Fitting a nanobody to a pyridoxamine 5'-phosphate oxidase domain protein

How does a binder grip a surface where charged side chains lie among small hydrophobic patches and exposed backbone? Covering a polar group costs it its water, so the binder must offer something in return while still matching the shape beneath. That is the problem at this site on a pyridoxamine 5'-phosphate oxidase N-terminal domain-containing protein from Actinomycetes.

The target sequence is: MSRLDLLDDPAYLAFWRARHLCTVSTPRPDGTLHVTPMGIVLDADRAFAWGITSRTSVKARNIAAYDEGAPVAVCQIDGRHWASLEGVARVLDDPESVREAEERYAVRYKVPRANPQRVALRITLSRVLGRAPEEH

The starting nanobody (VHH) is: DVQLVESGGGLVQAGGSLRLSCAASGFTVSKYYMYWGRQAPGKGREWVSGIFSDGSYSAYAKSVKGRFTISRDNAKNTLYLQMNNLKPEDTALYYCARDGTSYSTGDYWGQGTQVTVSS

In silico complex, binder last:
Amino acid sequence: MSRLDLLDDPAYLAFWRARHLCTVSTPRPDGTLHVTPMGIVLDADRAFAWGITSRTSVKARNIAAYDEGAPVAVCQIDGRHWASLEGVARVLDDPESVREAEERYAVRYKVPRANPQRVALRITLSRVLGRAPEEH
Amino acid sequence: DVQLVESGGGLVQAGGSLRLSCAASGFTVSKYYMYWGRQAPGKGREWVSGIFSDGSYSAYAKSVKGRFTISRDNAKNTLYLQMNNLKPEDTALYYCARDGTSYSTGDYWGQGTQVTVSS
């Protein structure tokens, strides 16, 4: 079984479309973990996940310190249901990437407040896990 | 400079096979996420398959899963896409790509190699 097989599961995708906040784990430059909440949006067609944050945030600085990409993990929980994403993250500040991340965030959550320091987090997924609701 | 040069495209009958190659220079392929995308006439670019830096994990678009296999040869610094059971809808310009780094201007792309599948 592929580590990304849940990206083909409609219930898993529906769980990621529903509004849930996530935790995101990023490695500090010394390799210890930093965990904070943020909104994350799954891009199943490209096996990516997207987030938005400020350039100055600890998570953005942690990720940017890893030249070949930072290993990260994402988790969302709703009672007994949960989903996690694992992969390698990069911080992007080009206007096209930031706009894409903001647009995806707005679809799942809300239009984000203006932030002149906004950057996109793009996570290239290596593994997805979870136990999504089986609603039909 | 980072360069990606695709080859191995061509005209093939439906049900046939092709193997695409992507020769990389200016970086070590085993250190980066590498992927193939494609662009059919009149359509946007579509991600096809990716392979992680450690080579343990590869991912495929639903439309190609079971038919295409991504691989790499670290000694030759080369990425491959084996395409089996080709269909007319696989007709496209195929690109290999390397993931960008933080604060780069984006991903790195080759010029592409044309694959045309006749029915």
């Amino acid at each position: 079984m592929s580590r990304l097989d849940l990206l083909d599961d409609p219930a898993y995708l529906a769980f990621w479309r529903a509004r849930h906040l996530c935790t995101v784990s990023t490695p500090r430059p010394d390799g210890t973990l930093h965990v904070t909440p943020m909104g994350i949006v799954l891009d199943a067609d490209r096996a990516f996940a997207w987030g938005i944050t400020s350039r100055t945030s600890v998570k953005a600085r942690n990720i940017a310190a890893y030249d070949e990409g930072a290993p990260v993990a994402v988790c969302q929980i709703d009672g007994r249901h949960w989903a996690s994403l694992e992969g390698v993250a990069r911080v992007l500040d080009d206007p096209e990437s930031v706009r894409e991340a903001e647009e995806r965030y707005a679809v799942r959550y809300k239009v984000p407040r203006a932030n002149p320091q906004r950057v996109a987090l793009r996570i290239t997924l290596s593994r997805v896990l979870g136990r999504a609701p089986e609603e039909h | 400079d980072v360069q990606l040069v695709e080859s191995g495209g061509g005209l093939v009958q439906a049900g046939g096979s092709l193997r695409l190659s992507c020769a990389a220079s200016g970086f070590t392929v085993s250190k980066y996420y590498m992927y193939w995308g494609r662009q059919a006439p009149g359509k946007g670019r579509e991600w096809v398959s990716g392979i992680f830096s450690d080579g343990s994990y590869s991912a495929y678009a639903k439309s190609v899963k079971g038919r295409f296999t991504i691989s790499r040869d670290n000694a030759k610094n080369t990425l491959y896409l084996q395409m089996n059971n080709l269909k007319p809808e696989d007709t496209a310009l195929y690109y290999c790509a390397r993931d960008g780094t933080s604060y780069s201007t984006g991903d790195y792309w080759g010029q592409g190699t044309q694959v045309t599948v006749s029915s």

All structures and binding effects here come from computation, not experiment. Residues are numbered sequentially along each chain, without an antibody numbering scheme. Each step edits the running best, initially the starting design, and is compared with it.

Q: What happens on changing Gly100 to Ile in the binder's CDR3 loop?

A: The variant is predicted to bind worse, so glycine stays. Gly100 hydrogen bonds through its backbone to target Arg90, whereas the variant cannot be placed reliably on the target. A branched side chain may crowd that bond or restrict the backbone shape it needs.

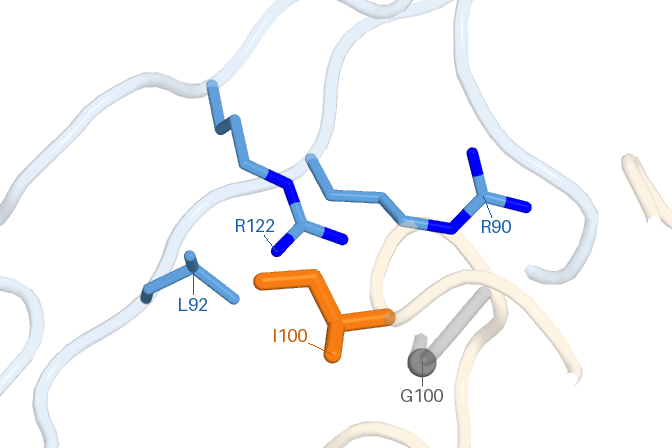
Gly100 to Ile, overlaid on the earlier pose, with the old residue gray, the new orange, and target Arg90, Leu92 and Arg122 blue. The close-ups each come from a single predicted structure, whose polar contacts are dashed; the discussion ignores those that don't recur across predictions.

Q: How does Ser102 to Ile, also in CDR3, fare?

A: It scores below the running best and is dropped. Serine nestles against target Ala64 and Val91 and hydrogen bonds to the Val91 backbone. The new pose is uncertain, but isoleucine has no hydroxyl for that bond and may be too large.

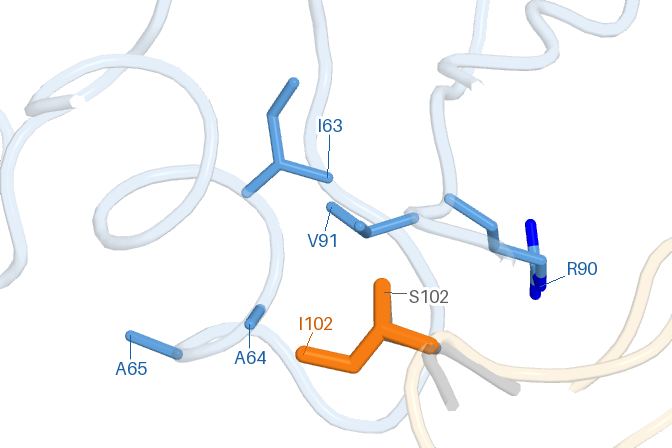
Ser102 to Ile, overlaid near target Ile63, Ala64 and Val91.

Q: What about Tyr57 to Arg in CDR2?

A: This edit is inferior by the score and is not kept. Tyrosine rests against target Arg3, so the swap could put two positive charges side by side. With no dependable model of the variant complex, repulsion remains an inference.

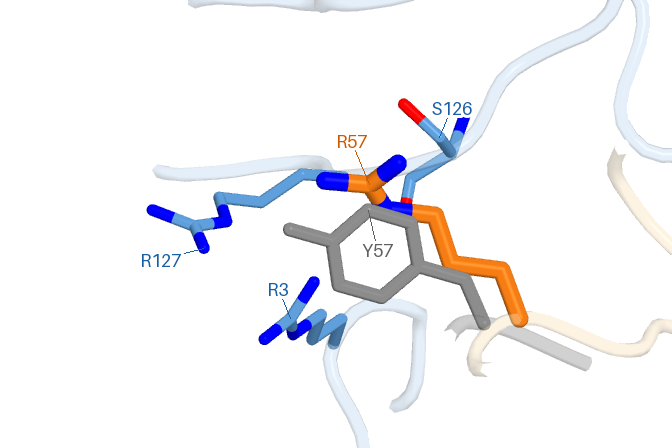
Tyr57 to Arg, with target Arg3, Ser126 and Arg127.

Q: In CDR1, what does Tyr33 to Asn do?

A: The design is predicted to bind worse, and tyrosine remains. Its ring lies against target Thr124, on a strand. The variant's contacts are unresolved, though a short, polar amide probably covers this surface less well.

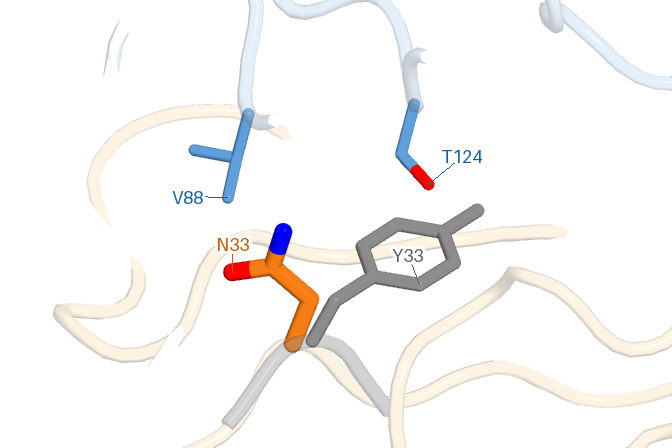
Tyr33 to Asn, overlaid near target Val88 and Thr124.

Q: How does Gly100 to Asp compare?

A: It scores below the running best and is set aside. An acid beside target Arg90 looks attractive, yet no convincing arrangement emerges. Since isoleucine also loses here, the position may have little room for a side chain of either character.

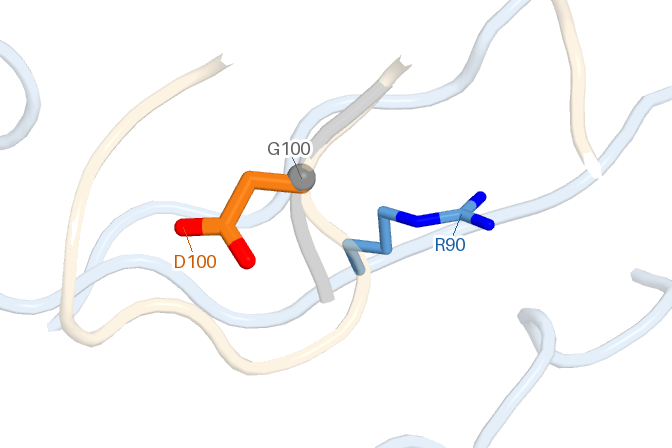
Gly100 to Asp, overlaid beside target Arg90.

Q: What comes of pairing Tyr57 to Gln with Tyr103 to Asp?

A: The pair is inferior by the score, so neither is kept. It removes one ring from beside target Arg3 and another, in CDR3, from against target Ala64, Val91 and Asp93. The new acid might repel Asp93, but the pose is unreliable and the two effects cannot be separated.

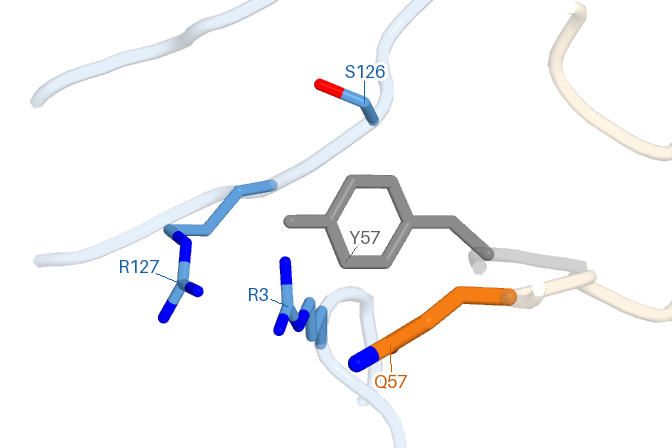
Tyr57 to Gln, overlaid near target Arg3, Ser126 and Arg127.

Q: And Phe52 to Leu in CDR2, together with Tyr103 to Leu?

A: This variant is predicted to bind worse and is discarded. Phe52 lies along target Thr124, Leu125 and Ser126, while Tyr103 pairs its backbone with that of target Val91. Where the leucines would sit is unclear, and either or both could be responsible.

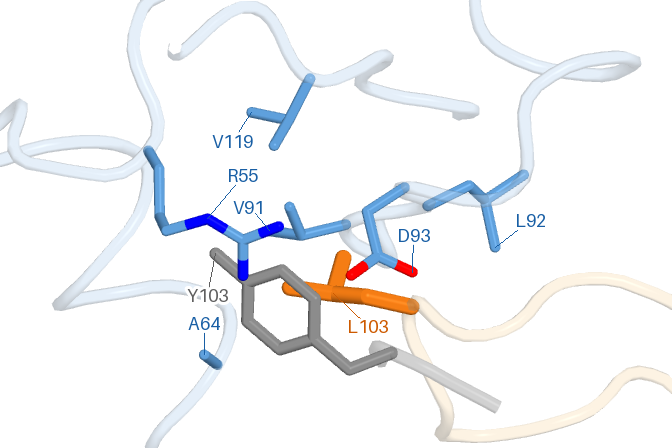
Tyr103 to Leu, overlaid near target Ala64, Val91, Asp93 and Val119.

Q: What follows from Tyr57 to Phe plus Gly100 to Tyr?

A: The combination scores below the running best, which stands. Position 57, beside target Arg3, loses only a hydroxyl, while position 100, beside target Arg90, gains a whole ring. Crowding at 100 would fit the earlier steps, but there is no trustworthy pose and neither edit is tested alone.

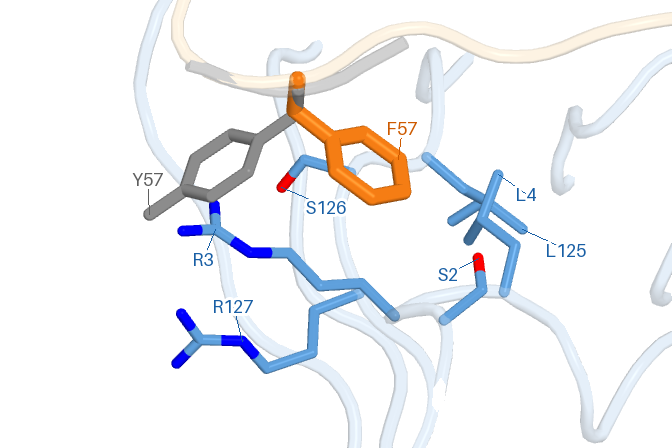
Tyr57 to Phe, with target Arg3, Leu4 and Ser126.

Q: What is the effect of Lys31 to Tyr in CDR1?

A: By the score it is inferior, so lysine stays. Lys31 touches target Glu68 and forms a salt bridge with it. A neutral tyrosine cannot supply that charge, which may contribute, although the variant's placement is too uncertain to tell.

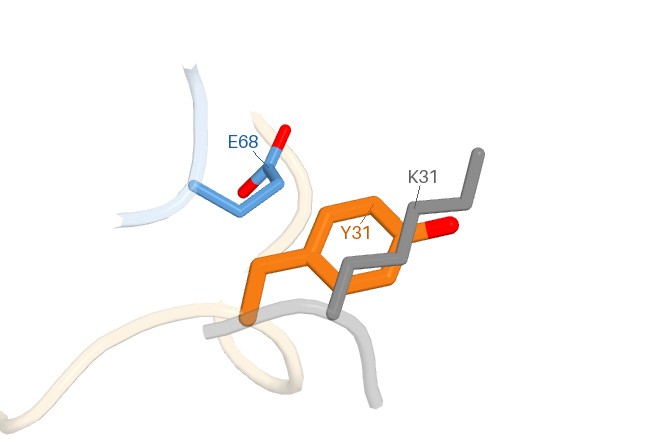
Lys31 to Tyr, with target Glu68.

Q: How does Asp99 to Glu in CDR3 turn out?

A: It is predicted to bind better and becomes the running best. Both acids lie against target Arg90, form salt bridges with Arg90 and Arg122, and hydrogen bond to Thr124. Elsewhere, binder Lys31 loses its salt bridge to target Glu68. The contacts do not explain the gain, though the extra methylene may allow an easier reach.

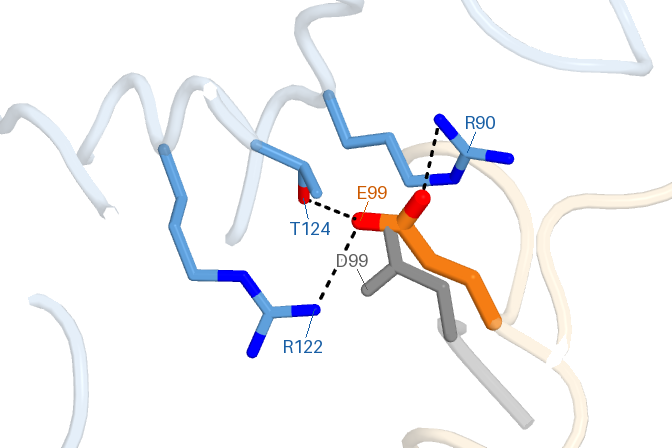
Asp99 to Glu, with target Arg90, Arg122 and Thr124.

Q: With Glu99 in place, what does Asp107 to Gly in CDR3 do?

A: The result scores below the running best, and aspartate is retained. Asp107 makes a salt bridge with target Arg122, and the variant has no well-defined pose. Glycine removes the charge and may also loosen the loop.

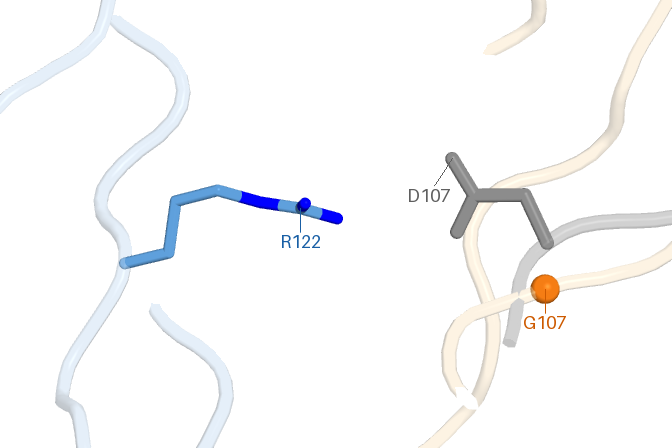
Asp107 to Gly, with target Arg122.

Q: What about Phe52 to Ile?

A: This design is predicted to bind far better, and the edit is carried forward. Where phenylalanine lies along target residues 124 to 126, isoleucine meets target Leu4. Binder Tyr33 gains contact with target Phe48 and a hydrogen bond to the Arg46 backbone, and binder Tyr32 bonds to target Glu68. Binder Tyr57 leaves target Arg3, and binder Lys65 loses its salt bridge to target Asp8. The compact, branched side chain seems to let the whole interface settle differently.

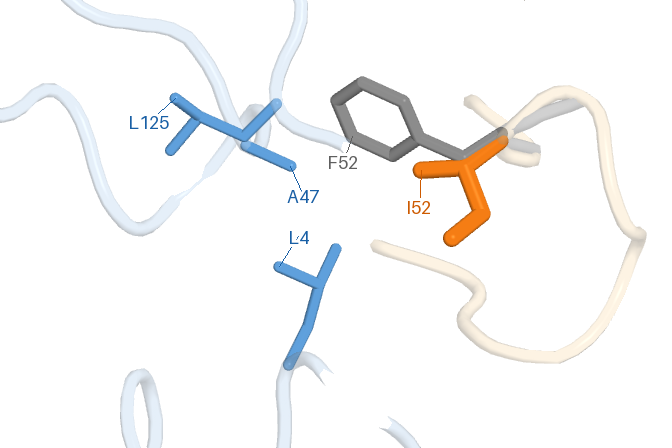
Phe52 to Ile, with the old binder overlaid on the new pose near target Leu4, Ala47 and Leu125.

Q: Back in CDR3, what does Ser102 to Tyr do?

A: It is predicted to bind far worse and is not kept. The variant cannot be placed with any certainty. As with isoleucine at this position, a bulky side chain probably cannot fit where serine meets target Ala64 and bonds to the Val91 backbone.

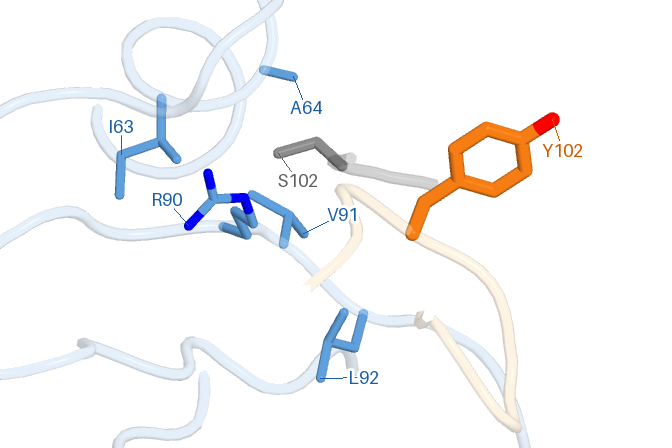
Ser102 to Tyr, overlaid near target Ala64, Arg90 and Val91.

Q: How do Tyr57 to Thr and Glu99 to Ile fare together?

A: The pair is superior by the score and joins Ile52 in the running best. Beforehand, Tyr57 touches target Ser2, Leu4, Leu7 and Ala47 and hydrogen bonds to Asp8. Threonine instead sits against target Leu4 and Ser126 and bonds to the Ser126 backbone. Ile99 gives up glutamate's salt bridges and its bond to target Thr124, but rests against Arg90 and Arg122, plausibly using their hydrocarbon stems.

Elsewhere in the binder, Lys31 regains its salt bridge, Tyr32 trades its hydrogen bond for simple contact with target Glu68, Tyr33 loses its bond to target Arg46, and Ile52 leaves target Leu4. Neither edit can take the credit alone.

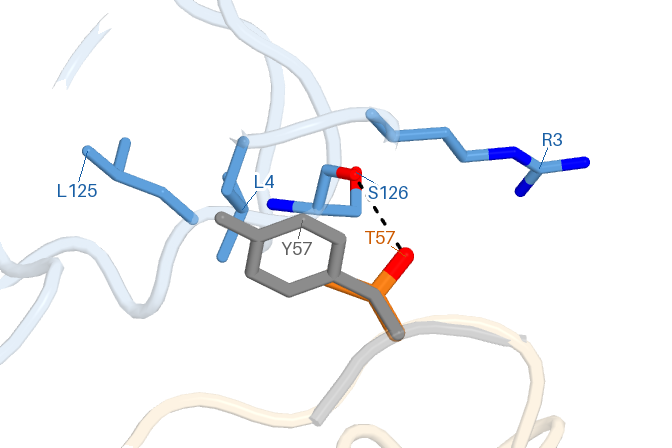
Tyr57 to Thr, with the old binder overlaid on the new pose near target Arg3, Leu4 and Ser126.

Q: What does Tyr33 to Val bring?

A: It scores far below the running best, so tyrosine stays. The ring spans target Phe48 and Thr124, whereas valine touches Val88 and Thr124. Binder Thr101 picks up target Asp67, but binder Lys31 loses its salt bridge and Ile99 parts from target Arg122. Together with the asparagine result, this suggests that position 33 needs the reach of a large ring.

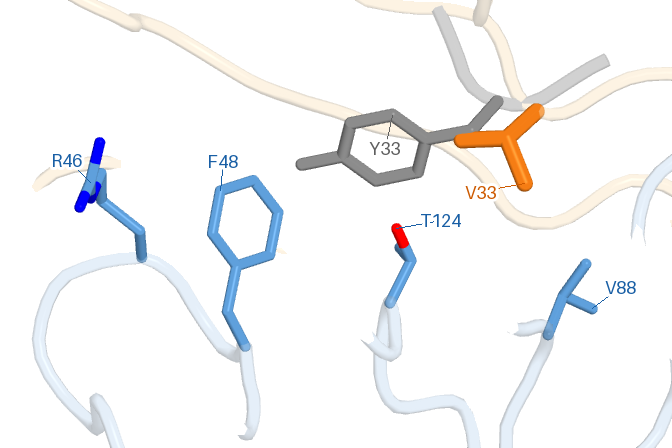
Tyr33 to Val, with target Arg46, Phe48, Val88 and Thr124.

The overall best carries Ile52, Thr57 and Ile99, scores far above the start, and has a confidently modelled interface. Its sequence is: DVQLVESGGGLVQAGGSLRLSCAASGFTVSKYYMYWGRQAPGKGREWVSGIISDGSTSAYAKSVKGRFTISRDNAKNTLYLQMNNLKPEDTALYYCARIGTSYSTGDYWGQGTQVTVSS

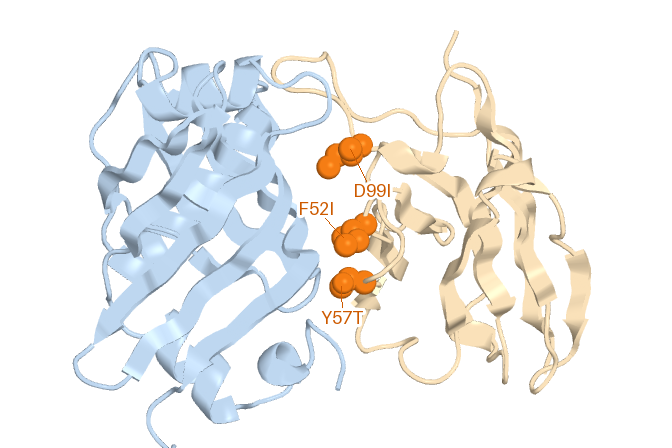
The final complex, with the target pale blue, the binder pale orange and the side chains that differ from the start as orange spheres.

The predictions favor a CDR3 that fits closely along target Arg90 and Val91, with glycine at 100, a small hydrogen-bonding serine at 102, and Tyr103 pairing backbone to backbone. Binder Asp107 answers the charge of target Arg122, and binder Lys31 that of target Glu68. Position 99 accepts glutamate or, alongside Thr57, hydrophobic isoleucine. The predictions also favor an aromatic ring at 33 across target Phe48 and Thr124, and a compact isoleucine at 52, which in the final model joins Thr57 against target Ser126. They disfavor added bulk at 100 or 102, a short side chain at 33, arginine at 57, and removing the charge at 31 or 107.